The target is an archaeal tRNA (cytidine(56)-2'-O)-methyltransferase.

Target sequence: MKDRSLFVVRLGHRHDRDARITTHIGLVARAWGATRLLVAGDRDTGVLETVRDVNRRFGGSMDCSHEPSPMSWLKRFVVGGLEDVDQPGLAIHLTMYGLPVDEVVPDLPRNQPTAFVVGGPKVPPEIWDLCQHHVSIGSQPHSEVAALAIALDRWGAQPDDVDTSDARLRIIPTAQGKQVIDSVDE

Starting nanobody binder, numbered sequentially along the chain: QVQLVETGGGSVQAGDSLTLSCAASERISGIFLMGWYRQVPGKEREPVAALVGIGDIANYADSVEGRFTISRDNAKNTMYLRMSSLKPEDTAVYYCAAYITRGKGTLDSYWGQGTQVTVSS

Folding the sequences together gives this model.
């Protein structure tokens, strides 16, 4: 595969209810190396700008945008019909009704374009045909943010793969307290 | 081991119709996508039409929607592309392809040899 592209698609964003959850989905996507975040549902420039600001402060190059037609995008993604995706893509739908994540995701290849589709309350029936895998993280209701983070970890996404060489702020791991290097002070 | 063989290509005039066929040498299990791609010399191969997933959801490139129809006859292990209202810009080598998922999520593909379609103005 020529490109290792990782997409996260957030379906069903509600402007007045989901700003925090969708922002955190974006932060998880960025930290685990997604190249693009697509937010579908209500247009919400505030969420997108918050995620972009994290790129400016902590580095990275994940693109984030509103996607008005997520099923049309997914149709093109799975056939290799996007300009920046020249092979059919692997689409993984996160849903509490799916097969257990540990039975599916650890064995998936990482050498083709891959999208994790994180749901909303009303998912078009087409998603069941367009995504090759439908997986659950446990069988109990919980956070979509946690579902995404666990699925990415099981898939083998690595936070060390994110290029933060242009970061303004660098966190230095320490046993106690906070240690942050700000490139402005160097 | 699975072979895909295209037939039905040729030279036609703008406005004409052609039907391409893609026969598989044996039944293919686990198909995620089966479809047609085309390539103009010097450009990347592009999708034209595909049947996606268990429900065989038809998916068309914008440039052919409304003019081309994809279908499959599972009893004959054959996929078809009916091309109507052909334009000179449809001139390309047309390939059929099948993408399958195996256990552990490996994505494999089978491709035909390609068949030339030439549309004169």
């Amino acid at each position: 595969m020529k490109d290792r592209s990782l997409f996260v698609v957030r379906l069903g964003h509600r402007h007045d209810r989901d700003a925090r959850i969708t922002t955190h989905i974006g932060l998880v996507a960025r930290a685990w190396g997604a190249t693009r975040l697509l937010v579908a549902g209500d247009r919400d420039t505030g969420v997108l700008e918050t995620v972009r600001d994290v790129n400016r402060r902590f580095g990275g190059s994940m693109d984030c945008s509103h996607e008005p037609s997520p099923m049309s995008w997914l149709k093109r993604f799975v056939v290799g019909g996007l300009e920046d995706v020249d092979q059919p893509g692997l689409a993984i739908h996160l849903t509490m009704y799916g097969l257990p994540v540990d039975e599916v995701v650890p064995d998936l290849p990482r050498n083709q374009p891959t999208a994790f589709v994180v749901g909303g309350p009303k998912v078009p029936p087409e998603i069941w045909d367009l995504c090759q895998h439908h997986v659950s993280i446990g069988s109990q209701p919980h956070s979509e943010v946690a579902a995404l983070a666990i699925a990415l970890d099981r898939w083998g996404a690595q936070p060390d793969d994110v290029d933060t060489s242009d970061a303004r702020l660098r966190i230095i791991p320490t046993a106690q307290g906070k240690q942050v290097i700000d490139s402005v002070d160097e | 081991q699975v072979q895909l063989v295209e037939t039905g290509g040729g030279s036609v005039q703008a406005g004409d119709s052609l039907t391409l066929s893609c026969a598989a040498s044996e039944r293919i299990s686990g198909i995620f996508l089966m479809g047609w791609y085309r390539q103009v010399p010097g450009k990347e191969r592009e999708p034209v039409a595909a049947l996606v997933g268990i429900g065989d959801i038809a998916n068309y490139a914008d440039s052919v929607e409304g003019r081309f129809t994809i279908s499959r006859d599972n009893a004959k292990n054959t996929m078809y592309l009916r091309m109507s209202s052909l334009k000179p810009e449809d001139t390309a080598v047309y390939y059929c392809a099948a993408y399958i998922t195996r256990g552990k999520g490996t994505l494999d593909s089978y491709w035909g040899q390609g068949t030339q379609v030439t549309v004169s103005s």

Every structure here is predicted, and each verdict on binding comes from assessing those computed interfaces, with nothing measured.

The first round applies L33I and V52W to the starting design, which serves as the baseline until a variant surpasses it. The binder's L33, in CDR1, rests against target V79, while its V52, in CDR2, lies against target V78 and L130. The pair leaves predicted binding about the same, and the baseline stays. I33 keeps target V79 and adds P88, and the bulkier W52 spreads across target D129, L130, C131 and Q132. Broader contact brings no net benefit here, although either edit could be masking the other's effect.

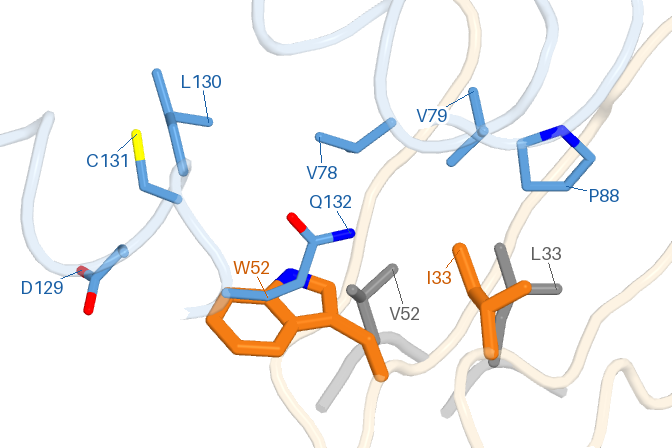
V52W and L33I near target V79, P88 and D129 to Q132, with the old binder laid onto the new pose, old side chains gray, new ones orange and target residues blue. Each close-up shows one of several predicted models, with close polar atoms joined by dashes; only those that persist from model to model count as bonds in the text.

Round two makes A50G in CDR2, where the alanine only grazes target V79. The variant comes out far behind in the prediction and is dropped. G50 has no lasting contact with the target, and the binder's P47 also loses its hold on target V79. The methyl group may support the surrounding packing, or glycine may leave the backbone too flexible.

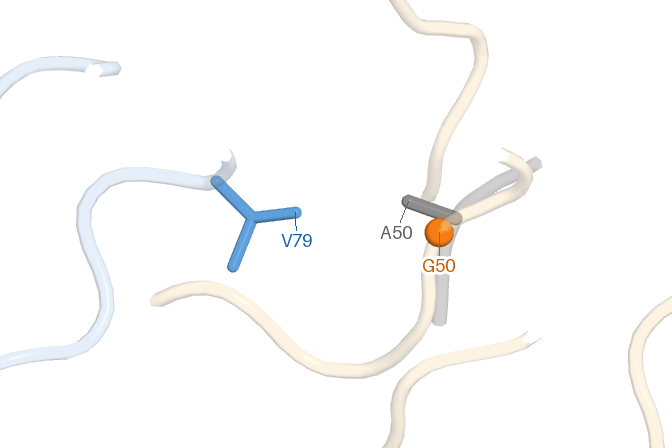
The A50G edit beside target V79.

In round three, G53Y places an aromatic ring on a CDR2 glycine that lightly brushes target D129. By the model, this variant is much less likely to bind, and it is set aside. No reliable binding arrangement emerges, so there are no new contacts to interpret. The position may lack room for a ring, or may need a backbone shape that glycine adopts most easily.

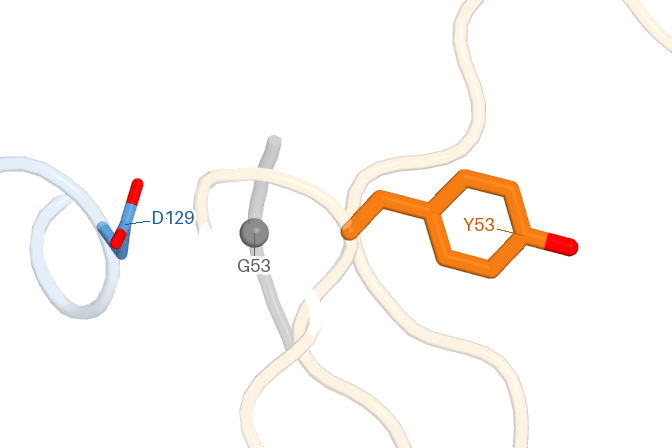
G53Y near target D129, with the variant laid onto the earlier design's pose.

Round four combines A50G with G105I in CDR3. The binder's A50 skims target V79, and its G105 sits at the edge of contact with target D107, L108, P109 and H133. The combination is predicted to weaken binding greatly and is discarded. The model cannot place this binder with confidence. Since A50G is already damaging alone, the result says little about isoleucine at 105.

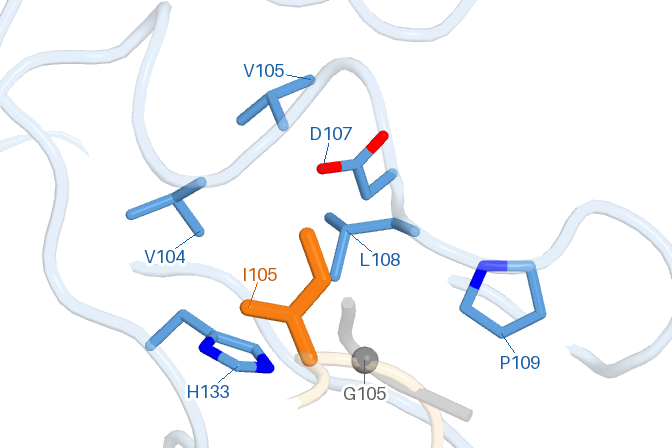
G105I among target D107, L108, P109 and H133.

Round five pairs L33W with I57V. In the baseline, L33 meets target V79, and I57, in CDR2, lies along target E126 and D129. The prediction puts the pair far behind, so neither edit is kept. W33 trades target V79 for P88 and a hydrogen bond to the backbone of target V78. V57 retains only target D129, and the binder's N59 loses its hydrogen bond to the backbone of target K75. The large indole may disturb the fit, but the two edits cannot be separated.

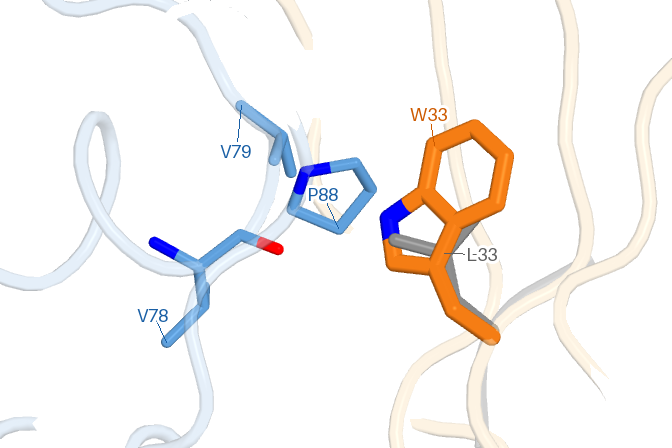
L33W near target V78, V79 and P88, with the old binder laid onto the new pose.

The edit in round six is L33R, which replaces the leucine against target V79 with a long, positively charged side chain. Predicted binding weakens sharply, leaving the baseline in place. The variant finds no dependable position on the target. A plausible reason is that burying a charge against valine costs hydration and offers no compensating partner.

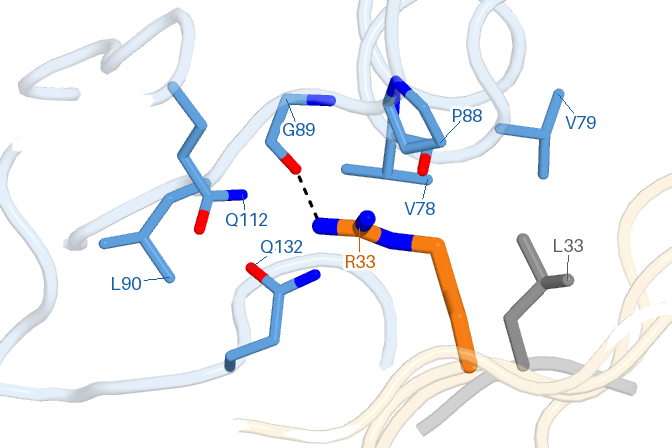
L33R with target V78, V79, P88 and their neighbours.

Round seven tries G53T at the glycine that brushes target D129. This variant is far less likely to bind, by the model, and is not retained. Its placement on the target is again uncertain. Threonine is much smaller than tyrosine, so their shared outcome suggests either very little space or a need for glycine's backbone freedom.

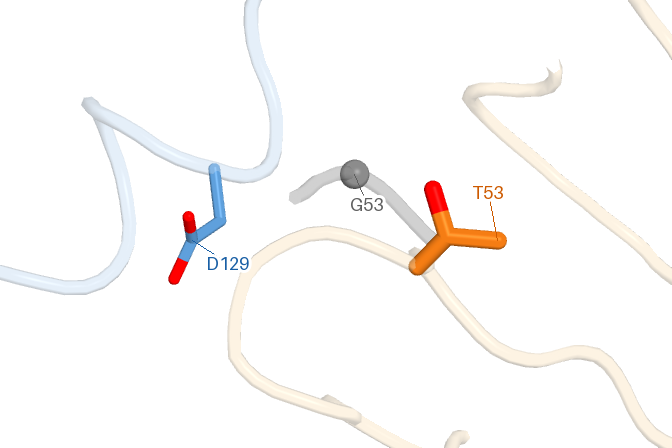
G53T near target D129, with the variant laid onto the earlier design's pose.

Round eight introduces Y99K in CDR3, where the tyrosine leans on target P88. The edit is predicted to weaken binding and is rejected. K99 still reaches target P88 and adds a hydrogen bond to target Q112, while the binder's L107 loses contact with that glutamine. Aromatic rings stack well against proline, and a flexible lysine is probably a poorer partner despite its new bond.

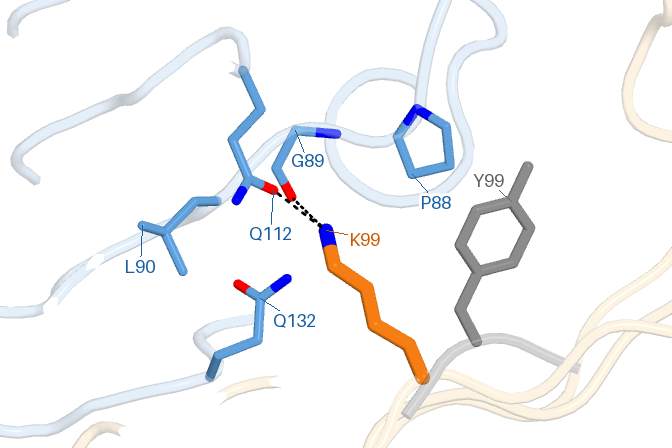
Y99K with target P88, G89 and Q112.

Round nine enlarges neighbouring CDR1 residues through F32W and L33Y. The binder's F32 touches target Q132, and its L33 touches target V79. The variant falls far behind in the prediction, and both edits are dropped. No trustworthy complex is obtained. Crowding is a reasonable guess, though it cannot be assigned to either ring alone.

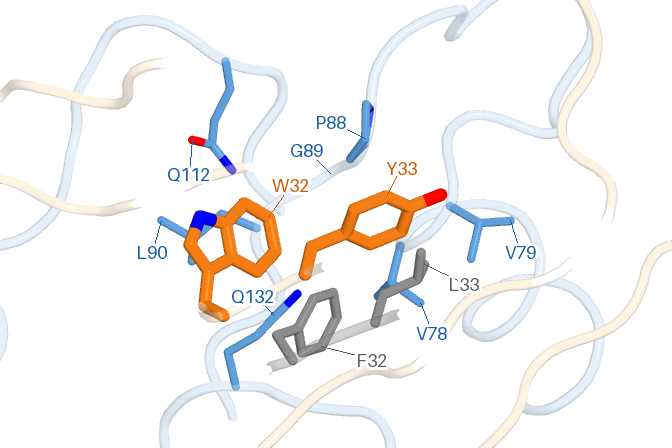
F32W and L33Y with target V79, P88, L90 and Q132.

In round ten, L33A shortens the side chain that covers target V79. The model makes this variant much less likely to bind, so leucine stays. A33 no longer reaches target V79 and only grazes V78. Removing the branched end of leucine probably leaves a gap in the hydrophobic contact, so avoiding charge and bulk is not enough at this position.

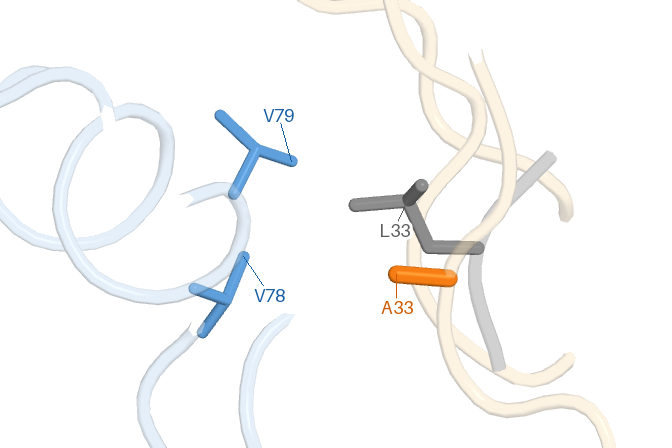
L33A beside target V78 and V79.

Round eleven makes Y99T, replacing the ring against target P88 with a short polar side chain. It comes out behind in the prediction and is not carried forward. T99 makes no sustained target contact. The binder's L107 picks up target Q132, but this apparently does not make up for leaving target P88 without its tyrosine partner.

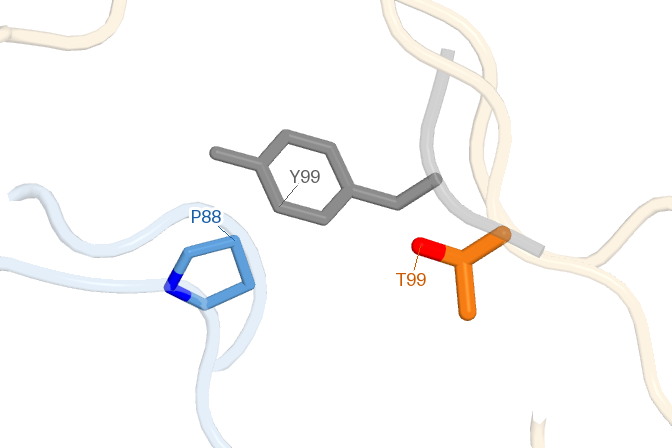
Y99T near target P88.

Round twelve tests I54P in CDR2, where the isoleucine has only a glancing contact with target D129. This edit is predicted to strengthen binding, and the variant becomes the baseline. P54 settles against target D129, and the binder's K104 forms a salt bridge with target D107, although its V52 lets go of target V78. Proline restricts the backbone and may hold the loop in a shape suited to the target.

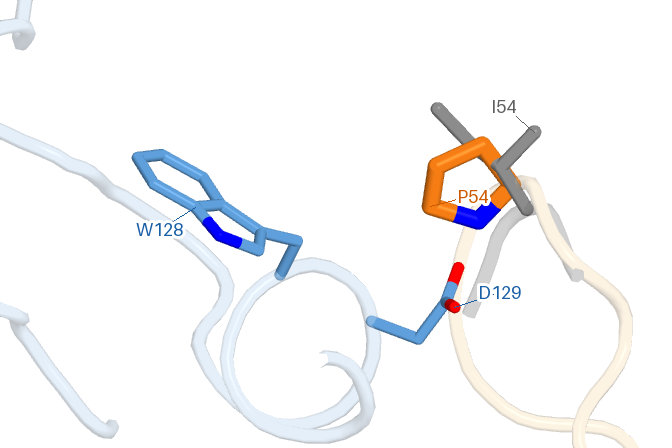
I54P beside target W128 and D129.

With I54P in place, round thirteen applies Y99R to the tyrosine resting on target P88. The variant comes out about level in the prediction, and tyrosine is retained. R99 preserves the contact with target P88 and forms hydrogen bonds to target Q112 and the backbone of target G89. Its flat guanidinium group may stand in for a ring better than lysine or threonine can, though those were tested on the earlier baseline.

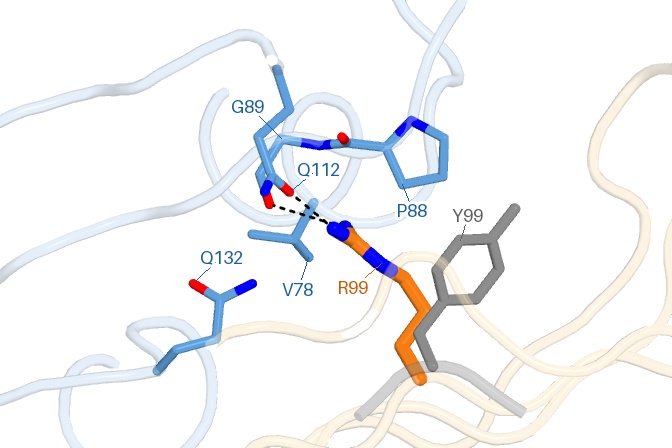
Y99R with target P88, G89 and Q112.

Round fourteen brings T101Y and R102E into CDR3. The binder's T101 touches target Q132, whereas its R102 has no regular target partner. By the model, the pair is more likely to bind, and both edits join I54P in the new baseline. The binder shifts on the target, so that Y101 lies against target P109 and F32 gains target P88, G89 and L90. In exchange, the binder's P54 and G55 release target D129, and its V52 leaves target L130. Contact between tyrosine and proline may favor this arrangement. E102 has no steady partner either, yet its charge reversal could matter, so neither edit can take sole credit.

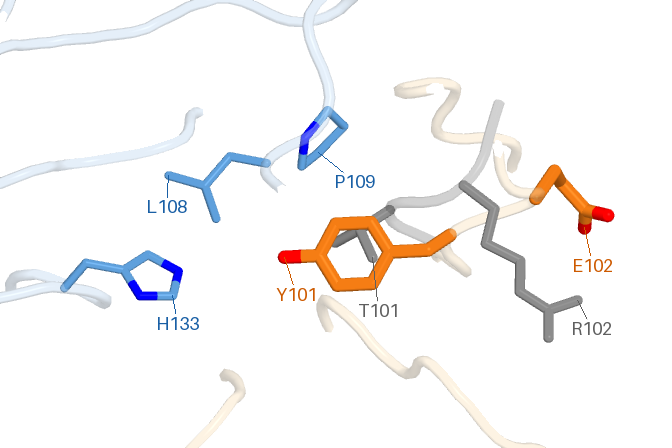
T101Y and R102E near target L108, P109 and H133, with the old binder laid onto the new pose.

In round fifteen, F32Y adds a hydroxyl to the ring that now spans target P88, G89 and L90. Predicted binding is essentially unchanged, and the baseline holds. Y32 keeps target L90 but exchanges P88 and G89 for P109. The site seems to accept either ring, with the new contact roughly offsetting those given up.

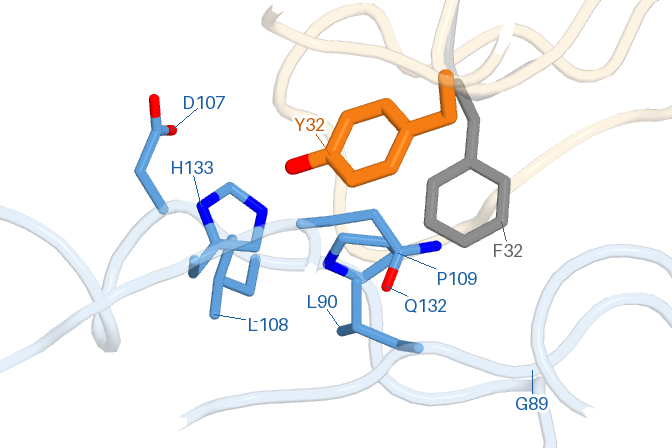
F32Y with target G89, L90, P109 and H133.

Round sixteen makes L33I alone, at a leucine that now contacts both target V79 and P88. The edit is predicted to weaken binding severely and is discarded. I33 touches the same target residues, so the contacts do not explain the loss. Branching nearer the backbone may fit poorly in this setting. The level result in round one came with V52W and an earlier baseline, suggesting that tolerance for isoleucine depends on its surroundings.

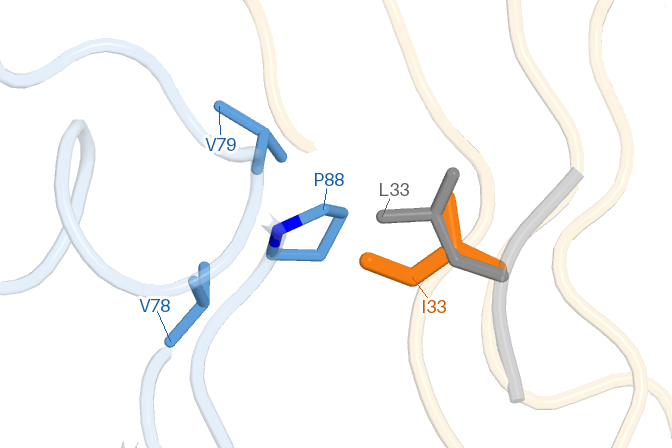
L33I beside target V78, V79 and P88.

Round seventeen combines F32Y with I57A. The binder's F32 covers target P88, G89 and L90, and its I57 rests on target D129. The variant is about as likely to bind as the baseline, by the model, and is not adopted. Y32 contacts target L90, P109 and H133, forming a hydrogen bond to the histidine, while A57 still reaches target D129. Because F32Y alone also makes little difference, the bulk of isoleucine at 57 appears dispensable here.

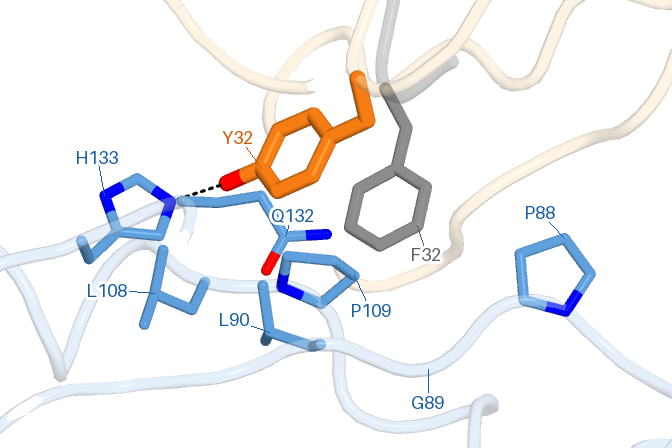
F32Y with target P88, L90, P109 and H133.

The best design overall is that of round fourteen, carrying I54P, T101Y and R102E. It comes out far ahead of the starting design in the prediction, and its interface is modelled with confidence.

Final binder sequence: QVQLVETGGGSVQAGDSLTLSCAASERISGIFLMGWYRQVPGKEREPVAALVGPGDIANYADSVEGRFTISRDNAKNTMYLRMSSLKPEDTAVYYCAAYIYEGKGTLDSYWGQGTQVTVSS

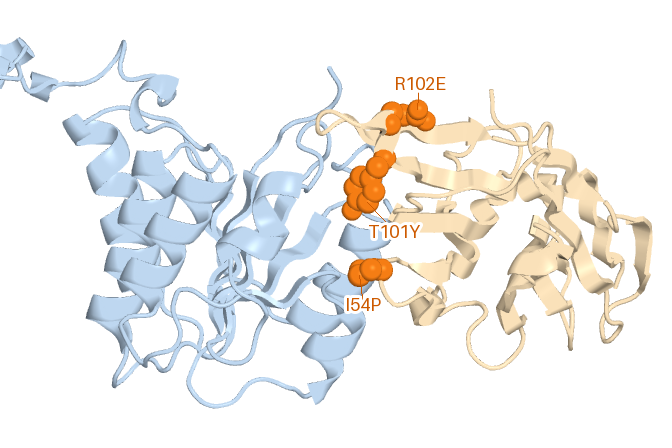
The whole final complex, with the target pale blue, the binder pale orange and the side chains that differ from the start shown as orange spheres.

The predictions favor a binder that fits closely around the target's helical V79 and covers its loop prolines, P88 and P109. At binder position 33, leucine serves best, bridging target V79 and P88. The binder's framework supports this patch, with P47 against target V79 to G81 and Y37 hydrogen-bonded to the backbone of target V79. Phenylalanine or tyrosine suits binder position 32, over target L90. Binder position 99 favors tyrosine or arginine against target P88, and Y101, introduced together with E102, covers target P109. In CDR2, proline is favored at 54, where it ends up against target Q132 and H133.

Polar contacts complete the modelled interface, although the rounds do not test them individually. The binder's acidic D62 and E65 form salt bridges with target K75, which also makes hydrogen bonds with binder N59 and Y60. The backbones of binder G105 and L107 bond to target R110 and N111, respectively.

Within the binder, the predictions argue against replacing G53, trimming A50 to glycine, or putting lysine or threonine at 99. They also disfavor alanine, arginine and, in the final setting, isoleucine at 33, while large rings there fare poorly in the combinations tried. Added bulk or an extra hydrogen bond does not by itself improve predicted binding, and the model favors keeping the close fit around target V79 and P88.